# Reshaping a nanobody against Helicobacter RQC P-site tRNA stabilizing factor

The target was the RQC P-site tRNA stabilizing factor from Helicobacter.

Target sequence: MRIDKFLQSVGLVKRRVLATDMCNVGAVWLNGSCAKASKEVKAGDTISLHYLKGIEEYTILQIPALKNVPRKDTHLYIAPKTKE

Starting nanobody, numbered sequentially along the chain: QWQLVESGGGLVQAGGSLRLSCTASGFTFSILFEGWYRQTAGNEREWVAFILAGDLTNYADSVKGRFTISRDNAKNTVYLQMNSLKPEDTAVYYCAAFAASSDSFSDGEKYWGQGTPVTVSS

In silico complex, binder last:
């Protein structure tokens, strides 16, 4: 699954076009490298979202089969990393 | 409510410089990314420069080495220093902010200023 679709599917980003924009401006990193919107993701990967106030990191637990994951189920697909 | 106010545009000769400013106010959500797009007549808006966490900056290839983006946190203002300007840099420059709740980009939207025109004469 493409990273831009994954971000939208699990609800980290509201719309796929916004996820694509984030990739284009360098705000989305995969396993420590800047990711193009077309980069494919897999379970065990680390996504880092670079906000002005800080970096939010997530581990991919599994790839969804659904177009949109219900909010109640997001914990099955991503886990926030503890940070300091 | 919220505002993005651009300033610093104008008319300049090729090889000259301008400094654009964008001040954000009134947002009830956190601004996640802030930067600049530009639009030439008859074309879509194109990405120019963005500033991210840890003062990480990214630039479009067409402006690398000529433009520098920076941020003043105390003034909630982002600047675009444009050097070695060319006629092809002529455009309306738009400040853009990506803002969302602090939890994620799940409620995120892209917000635009009104634009500041820049004309570079040959």
């Amino acid at each position: 699954m493409r990273i831009d679709k994954f971000l939208q599917s699990v609800g980290l980003v509201k719309r796929r076009v916004l996820a694509t924009d984030m990739c284009n401006v360098g705000a989305v990193w995969l396993n420590g490298s800047c990711a193009k919107a077309s980069k494919e993701v897999k379970a065990g990967d680390t996504i880092s979202l670079h906000y002005l106030k800080g970096i939010e990191e997530y581990t991919i637990l599994q790839i969804p089969a659904l177009k949109n994951v219900p909010r109640k189920d997001t914990h099955l697909y991503i886990a926030p990393k503890t940070k300091e | 409510q919220w505002q993005l106010v651009e300033s610093g545009g104008g008319l300049v000769q090729a090889g000259g410089s301008l400094r654009l400013s964008c001040t954000a106010s009134g947002f009830t959500f956190s601004i996640l990314f802030e930067g600049w797009y530009r639009q030439t007549a008859g074309n879509e808006r194109e990405w120019v420069a963005f500033i991210l966490a840890g003062d990480l900056t990214n630039y479009a290839d067409s402006v690398k080495g000529r433009f520098t983006i920076s941020r003043d946190n105390a003034k909630n203002t982002v600047y675009l220093q444009m050097n070695s300007l060319k006629p092809e840099d002529t455009a309306v420059y738009y400040c853009a902010a990506f803002a969302a709740s602090s939890d994620s980009f799940s409620d995120g939207e892209k917000y635009w200023g009104q634009g500041t025109p820049v004309t570079v004469s040959s």

All structures and outcomes here were computed, not measured.

## CDR3 and CDR1

The first variant changed binder glutamate 109 to phenylalanine in CDR3. The starting design had no reliable placement on the target, so the glutamate's contacts were unknown. The predicted result was a loss in affinity. The variant could not be placed either, leaving the loss unexplained.

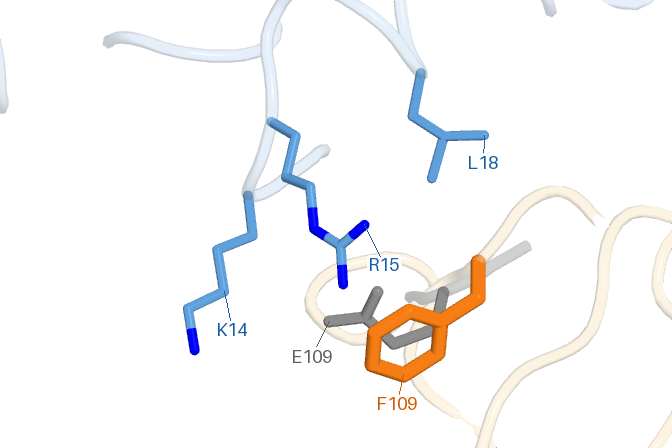
Glutamate 109 to phenylalanine near target Lys14, Arg15 and Leu18, with the old side chain gray, the new one orange and the target's residues blue. In every panel, a dashed line is a polar contact in that particular model; the text follows the consensus of the predictions, so the two can differ.

Next came phenylalanine 98 to asparagine, another CDR3 position with unknown partners. This variant was expected to leave the binder less able to bind. Again, no dependable pose emerged to show why.

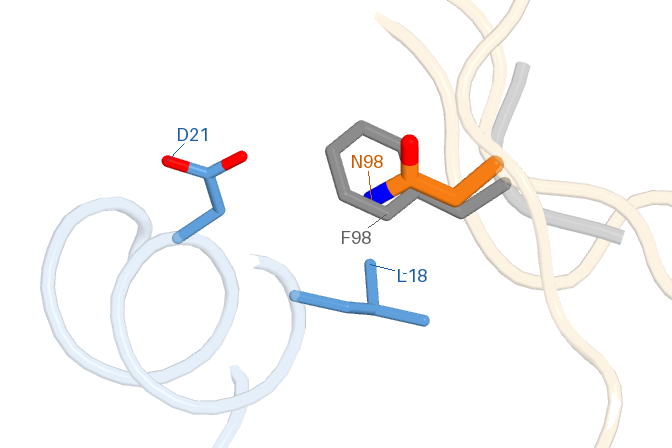
Phenylalanine 98 to asparagine near target Leu18 and Asp21.

In CDR1, phenylalanine 33 to isoleucine exchanged a ring for a smaller, branched side chain. Against the starting design, it won on predicted affinity and became the baseline, the design on which further replacements were made. The binder now had a defined pose, with Ile33 resting against target Met22, Ala27 and Tyr51. The ring may have been too bulky for this hydrophobic patch.

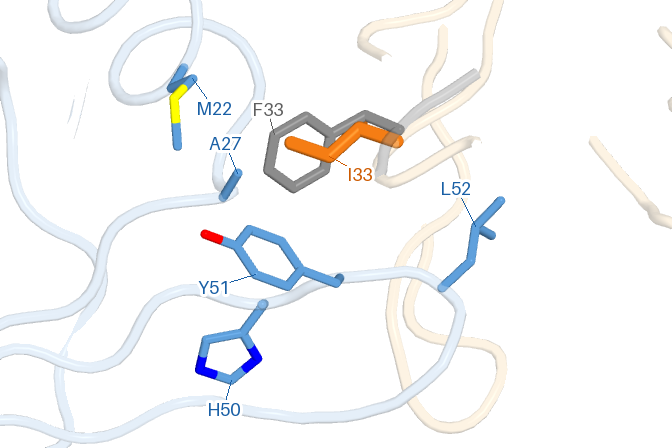
Phenylalanine 33 to isoleucine near target Met22, Ala27 and Tyr51.

## CDR2 and the charged end of CDR3

One variant combined isoleucine 33 to valine, leucine 52 to isoleucine, glutamate 109 to tryptophan and lysine 110 to asparagine. In the baseline, binder Ile33 and CDR2's Leu52 both touched target Ala27, while Glu109 formed salt bridges with target Lys14 and Arg15, and Lys110 with target Asp21. The modelled interaction suffered badly. The pose became uncertain, possibly because both complementary charges were gone, though no single replacement could be blamed.

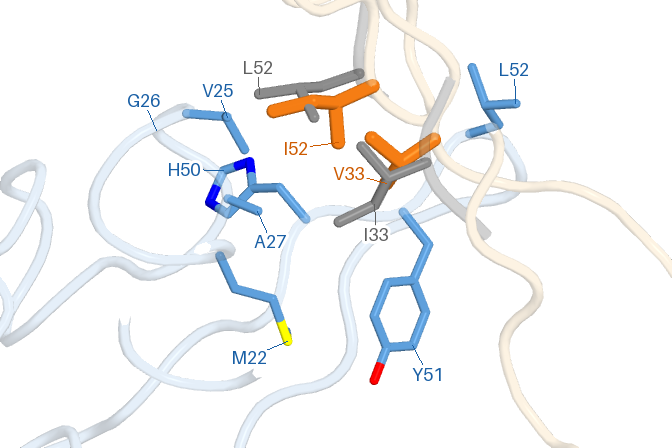
Leucine 52 to isoleucine and isoleucine 33 to valine, overlaid on the earlier pose near target Met22, Ala27 and Tyr51.

Another joined alanine 53 to serine, aspartate 103 to glycine, glycine 108 to alanine and lysine 110 to glycine. Binder Ala53 had touched target Gly54 and shared a backbone hydrogen bond with target Tyr51, Asp103 and Gly108 had only grazed the surface, and Lys110 had paired with target Asp21. The prediction had this variant binding less tightly. Ser53 added a hydrogen bond to target His50, but the Asp21 salt bridge vanished and binder Phe105 shifted from target Val13 and Leu18 toward Leu49. The lost charge or a floppier CDR3 may have outweighed the new bond.

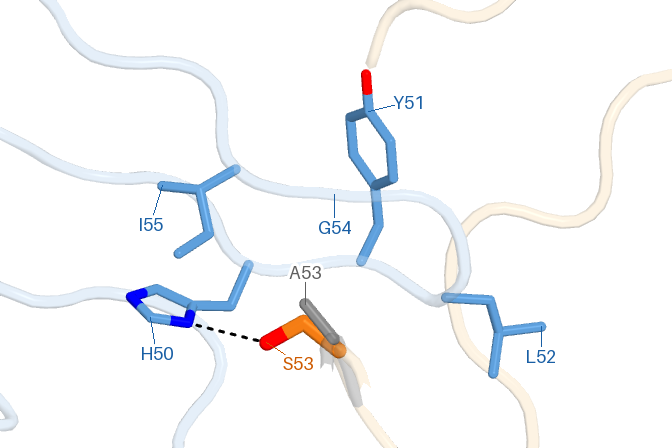
Alanine 53 to serine near target His50, Tyr51 and Gly54.

## The middle of CDR3

Serine 104 to methionine came with serine 106 to lysine. Binder Ser104 had brushed target Tyr51 and Glu56, and Ser106 had made a backbone hydrogen bond with target Leu12. With both replacements, the modelled binder held the target about as firmly, and the baseline stayed. Met104 made little contact, while Lys106 lay against target Leu12 and Tyr51, bonded to Lys14's backbone and paired with Glu56. The cost of ordering a long side chain may have offset those contacts.

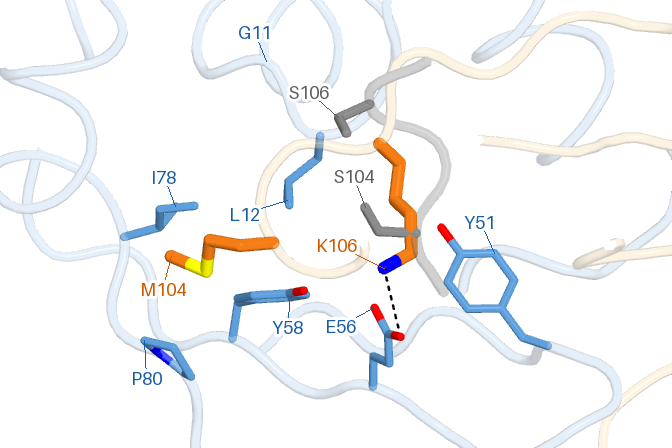
Serine 106 to lysine and serine 104 to methionine near target Leu12, Tyr51, Glu56 and Tyr58.

Phenylalanine 98 to asparagine returned alongside phenylalanine 105 to asparagine. Binder Phe98 had leaned on target Asp21 and Met22, while Phe105 had covered target Val13, Leu18, Met22 and Tyr51 and bonded to Lys14 backbone to backbone. The computed result was a loss in affinity. No trustworthy pose remained, suggesting that small polar amides could not stand in for both rings on this largely hydrophobic surface.

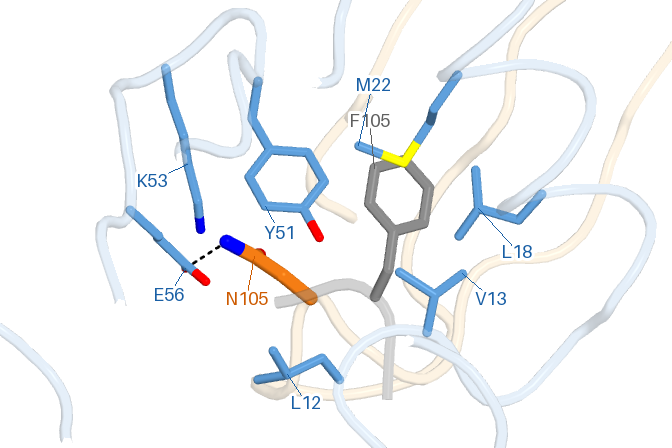
Phenylalanine 105 to asparagine near target Val13, Leu18, Met22 and Tyr51.

Serine 106 to asparagine changed only the residue bonded to target Leu12. It was expected to leave the binder about as able to bind, and was not kept. Asn106 merely skimmed the target, and binder Phe105 lost its packing against target Val13, Leu18 and Met22. The contacts did not explain why this cost so little.

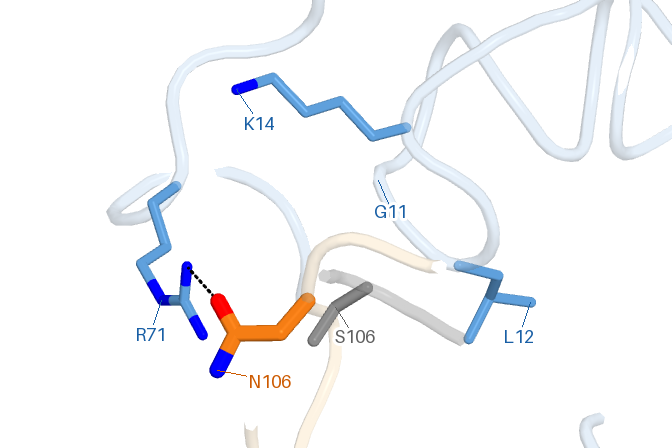
Serine 106 to asparagine near target Gly11, Leu12, Lys14 and Arg71.

Serine 106 to alanine removed the hydroxyl from the same residue. It roughly tied on predicted affinity, so the baseline stood. The backbone bond to target Leu12 disappeared, as did binder Glu109's salt bridge to target Arg15. Apparently neither was essential in this setting.

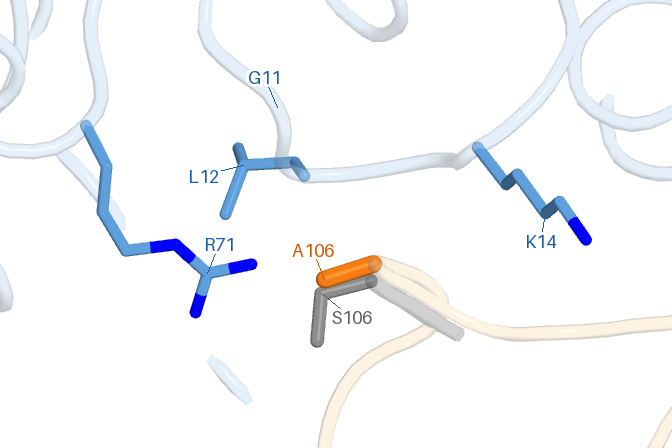
Serine 106 to alanine near target Leu12 and Lys14.

Phenylalanine 105 to tyrosine was paired with glutamate 109 to aspartate. These altered the ring lying on target Val13, Leu18, Met22 and Tyr51, and the acid bridging target Lys14 and Arg15. The predicted interaction benefited greatly, making this the new baseline. Tyr105 traded target Leu18 for Leu49, kept the backbone bond with Lys14 and added a hydrogen bond to His50's backbone. Asp109 bridged only Arg15, while binder Leu52 and Ala53 gained contacts with target His50 and Ile55, respectively. Tyrosine plausibly supplied a polar anchor without sacrificing aromatic packing, although neither replacement was tested alone.

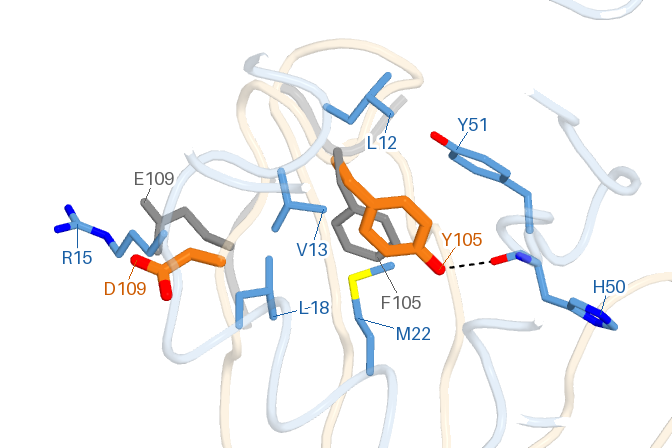
Phenylalanine 105 to tyrosine and glutamate 109 to aspartate near target Val13, Arg15, Met22, His50 and Tyr51.

## Around target Leu52 and Leu12

Glycine 54 to arginine put a long, charged side chain at a CDR2 position that had lightly touched target Leu52. The binder was predicted to bind far less tightly. Arg54 gained no real contact, and binder Leu52, Ala53 and Tyr105 lost their packing against target Gly26, Ile55 and Leu49, respectively. With these neighbours, the loop may have needed glycine's flexibility.

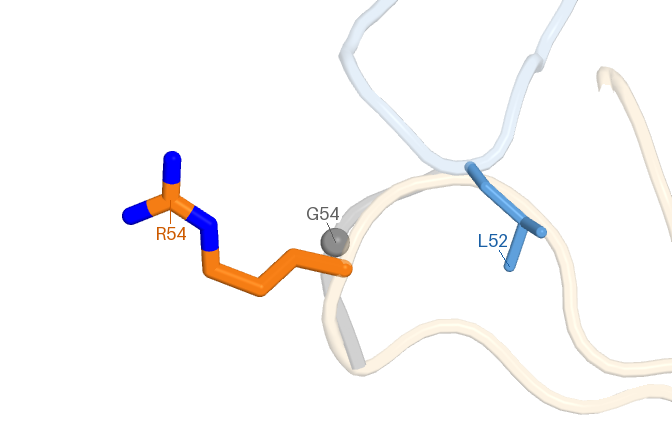
Glycine 54 to arginine near target Leu52.

Isoleucine 31 to tryptophan in CDR1 and isoleucine 51 to leucine in CDR2 changed two residues that had pressed against target Leu52. With them, the modelled binder held the target much less firmly. It could no longer be placed with confidence. Tryptophan's bulk or leucine's different branching may have spoiled a close fit.

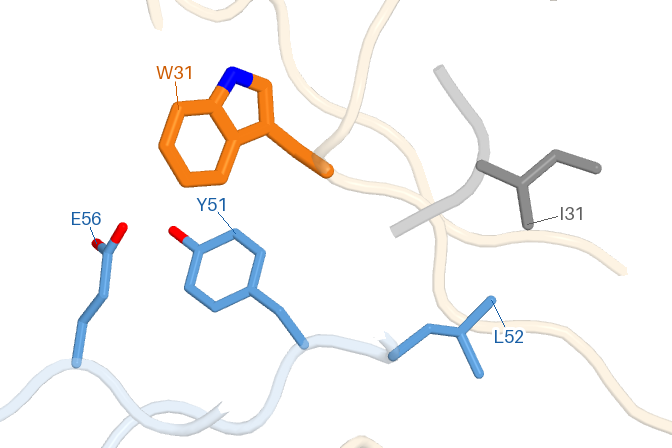
Isoleucine 31 to tryptophan, overlaid on the earlier pose near target Tyr51, Leu52 and Glu56.

Serine 106 to arginine revisited the backbone partner of target Leu12. The calculation showed a loss in affinity. Arg106 kept that bond and added packing against Leu12, so its contacts offered no clear explanation.

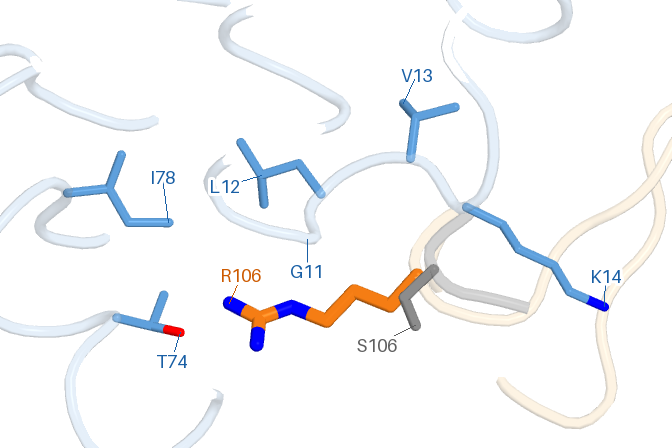
Serine 106 to arginine near target Leu12, Val13 and Lys14.

The next variant combined alanine 53 to serine, glycine 54 to arginine, serine 104 to arginine and glycine 108 to alanine. Binder Ala53 had touched target His50, Gly54 and Ile55 and bonded to Tyr51's backbone, whereas the other three had made only glancing contact. The binder was expected to be better able to bind, and all four replacements entered the baseline.

Arg104 formed a salt bridge with target Glu56, Arg54 made a backbone bond with target Leu52, and binder Asp109 now also reached target Lys14. Ser53 and Ala108 touched little. The added charge pairs may have helped, and Ser53 may have let the loop accommodate an arginine that had been harmful alone, but these effects were not separated.

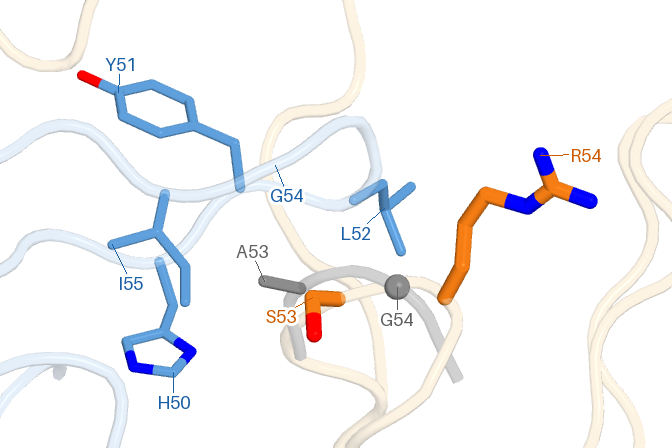
Alanine 53 to serine and glycine 54 to arginine near target His50, Tyr51 and Leu52.

## The loops surrounding target Tyr51

Isoleucine 51 to valine, leucine 52 to isoleucine, leucine 56 to tyrosine and tyrosine 105 to isoleucine came together. Binder Ile51 had contacted target Leu52, binder Leu52 had covered target Gly26, Ala27 and His50, and Leu56 had grazed target Trp29 and His50. Tyr105 had filled the hydrophobic patch around target Met22. Against the baseline, this variant lost on predicted affinity.

Tyr56 gained contacts with target Gly26, Trp29 and His50, but Val51 drew away from target Leu52, and Ile105 kept only its packing against target Met22 and Tyr51. Hydrogen bonds from binder Trp47, Arg54 and Ser106 also disappeared. The smaller side chains at 51 and 105 may have cost more than Tyr56 offered.

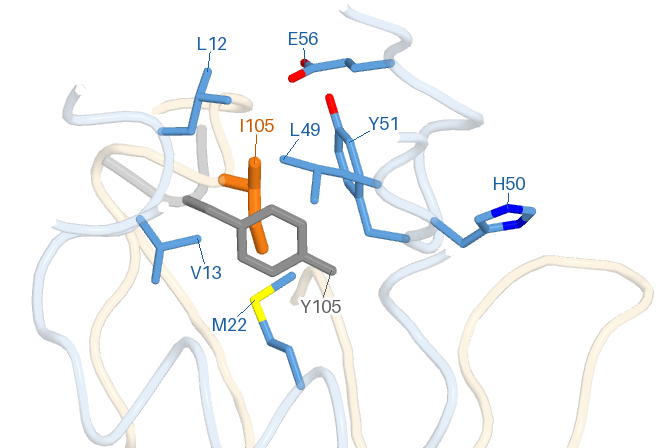
Tyrosine 105 to isoleucine near target Val13, Met22, Leu49, His50 and Tyr51.

Another set comprised leucine 32 to methionine, tyrosine 105 to arginine, serine 106 to valine and aspartate 109 to tyrosine. In CDR1, binder Leu32 had touched target Tyr51 and bonded to target Leu52's backbone. The other three had engaged the target's hydrophobic patch, Leu12, and the Lys14 and Arg15 pair, respectively. The computed interaction suffered severely.

Met32 preserved the old contacts, and Val106 touched target Leu12 while bonding to Lys14's backbone. Arg105 paired with target Glu56 but retained only Tyr51 from the patch, and Tyr109 lay against Arg15 without a salt bridge. Losing the aromatic anchor and the acid together was the likely cause.

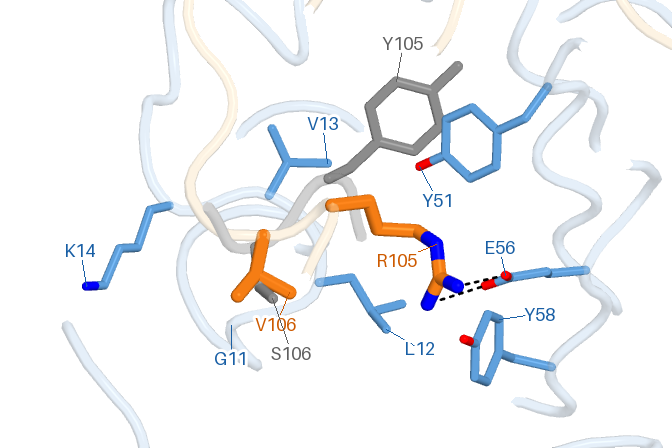
Tyrosine 105 to arginine and serine 106 to valine near target Leu12, Lys14, Tyr51 and Glu56.

Aspartate 55 to glycine and aspartate 103 to glycine removed two binder acids. Asp55 in CDR2 had no consistent partner, while Asp103 had formed a salt bridge with target Lys53. The variant was predicted to bind about as tightly, and the baseline stayed. Gly103 only brushed target Tyr51, suggesting that the lost bridge had contributed little, as is common for exposed charge pairs.

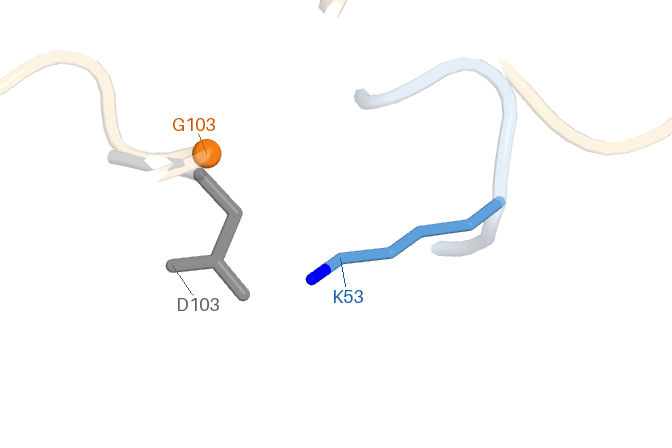
Aspartate 103 to glycine near target Lys53.

## The whole interface

The best design carried Ile33, Ser53, Arg54, Arg104, Tyr105, Ala108 and Asp109. It had a confidently modelled interface and was predicted to bind far better than the starting nanobody.

Final sequence: QWQLVESGGGLVQAGGSLRLSCTASGFTFSILIEGWYRQTAGNEREWVAFILSRDLTNYADSVKGRFTISRDNAKNTVYLQMNSLKPEDTAVYYCAAFAASSDRYSDADKYWGQGTPVTVSS

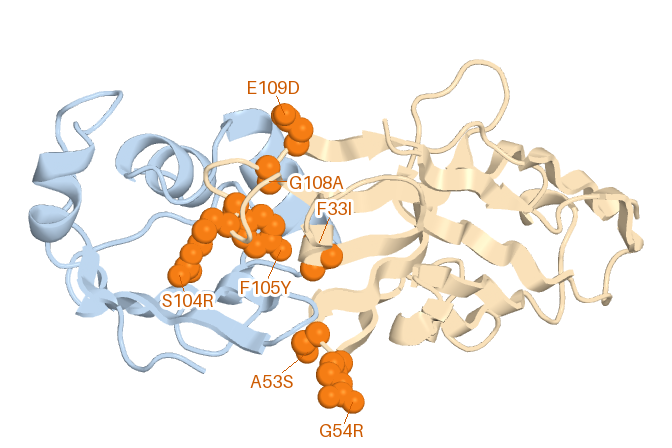
The final complex, with the target pale blue, the binder pale orange and side chains that differ from the start shown as orange spheres.

The predictions favored aromatic residues at binder positions 98 and 105, over the surface around target Met22. Tyrosine suited 105, where it could both pack and hydrogen bond, while position 33 did better with isoleucine than phenylalanine. Binder Ile31, Leu32, Ile51 and Leu52 provided aliphatic packing along target His50 to Leu52, reinforced by backbone bonds, and binder Trp47, Phe50 and Asn58 met target Asn24 and Val25.

Around that core, the predictions favored complementary charges: an acid at binder 109 for target Lys14 and Arg15, lysine at 110 for Asp21, and arginine at 104 for Glu56. The binder's acids at 55 and 103 appeared dispensable, and no replacement of Ser106 brought a gain.

They disfavored variants that removed the rings at 98 or 105, neutralized 109 or 110, or put tryptophan at 31, though much of that evidence came from combined replacements. Arginine was also disfavored at 106, and at 54 unless it came with the accompanying changes at 53, 104 and 108.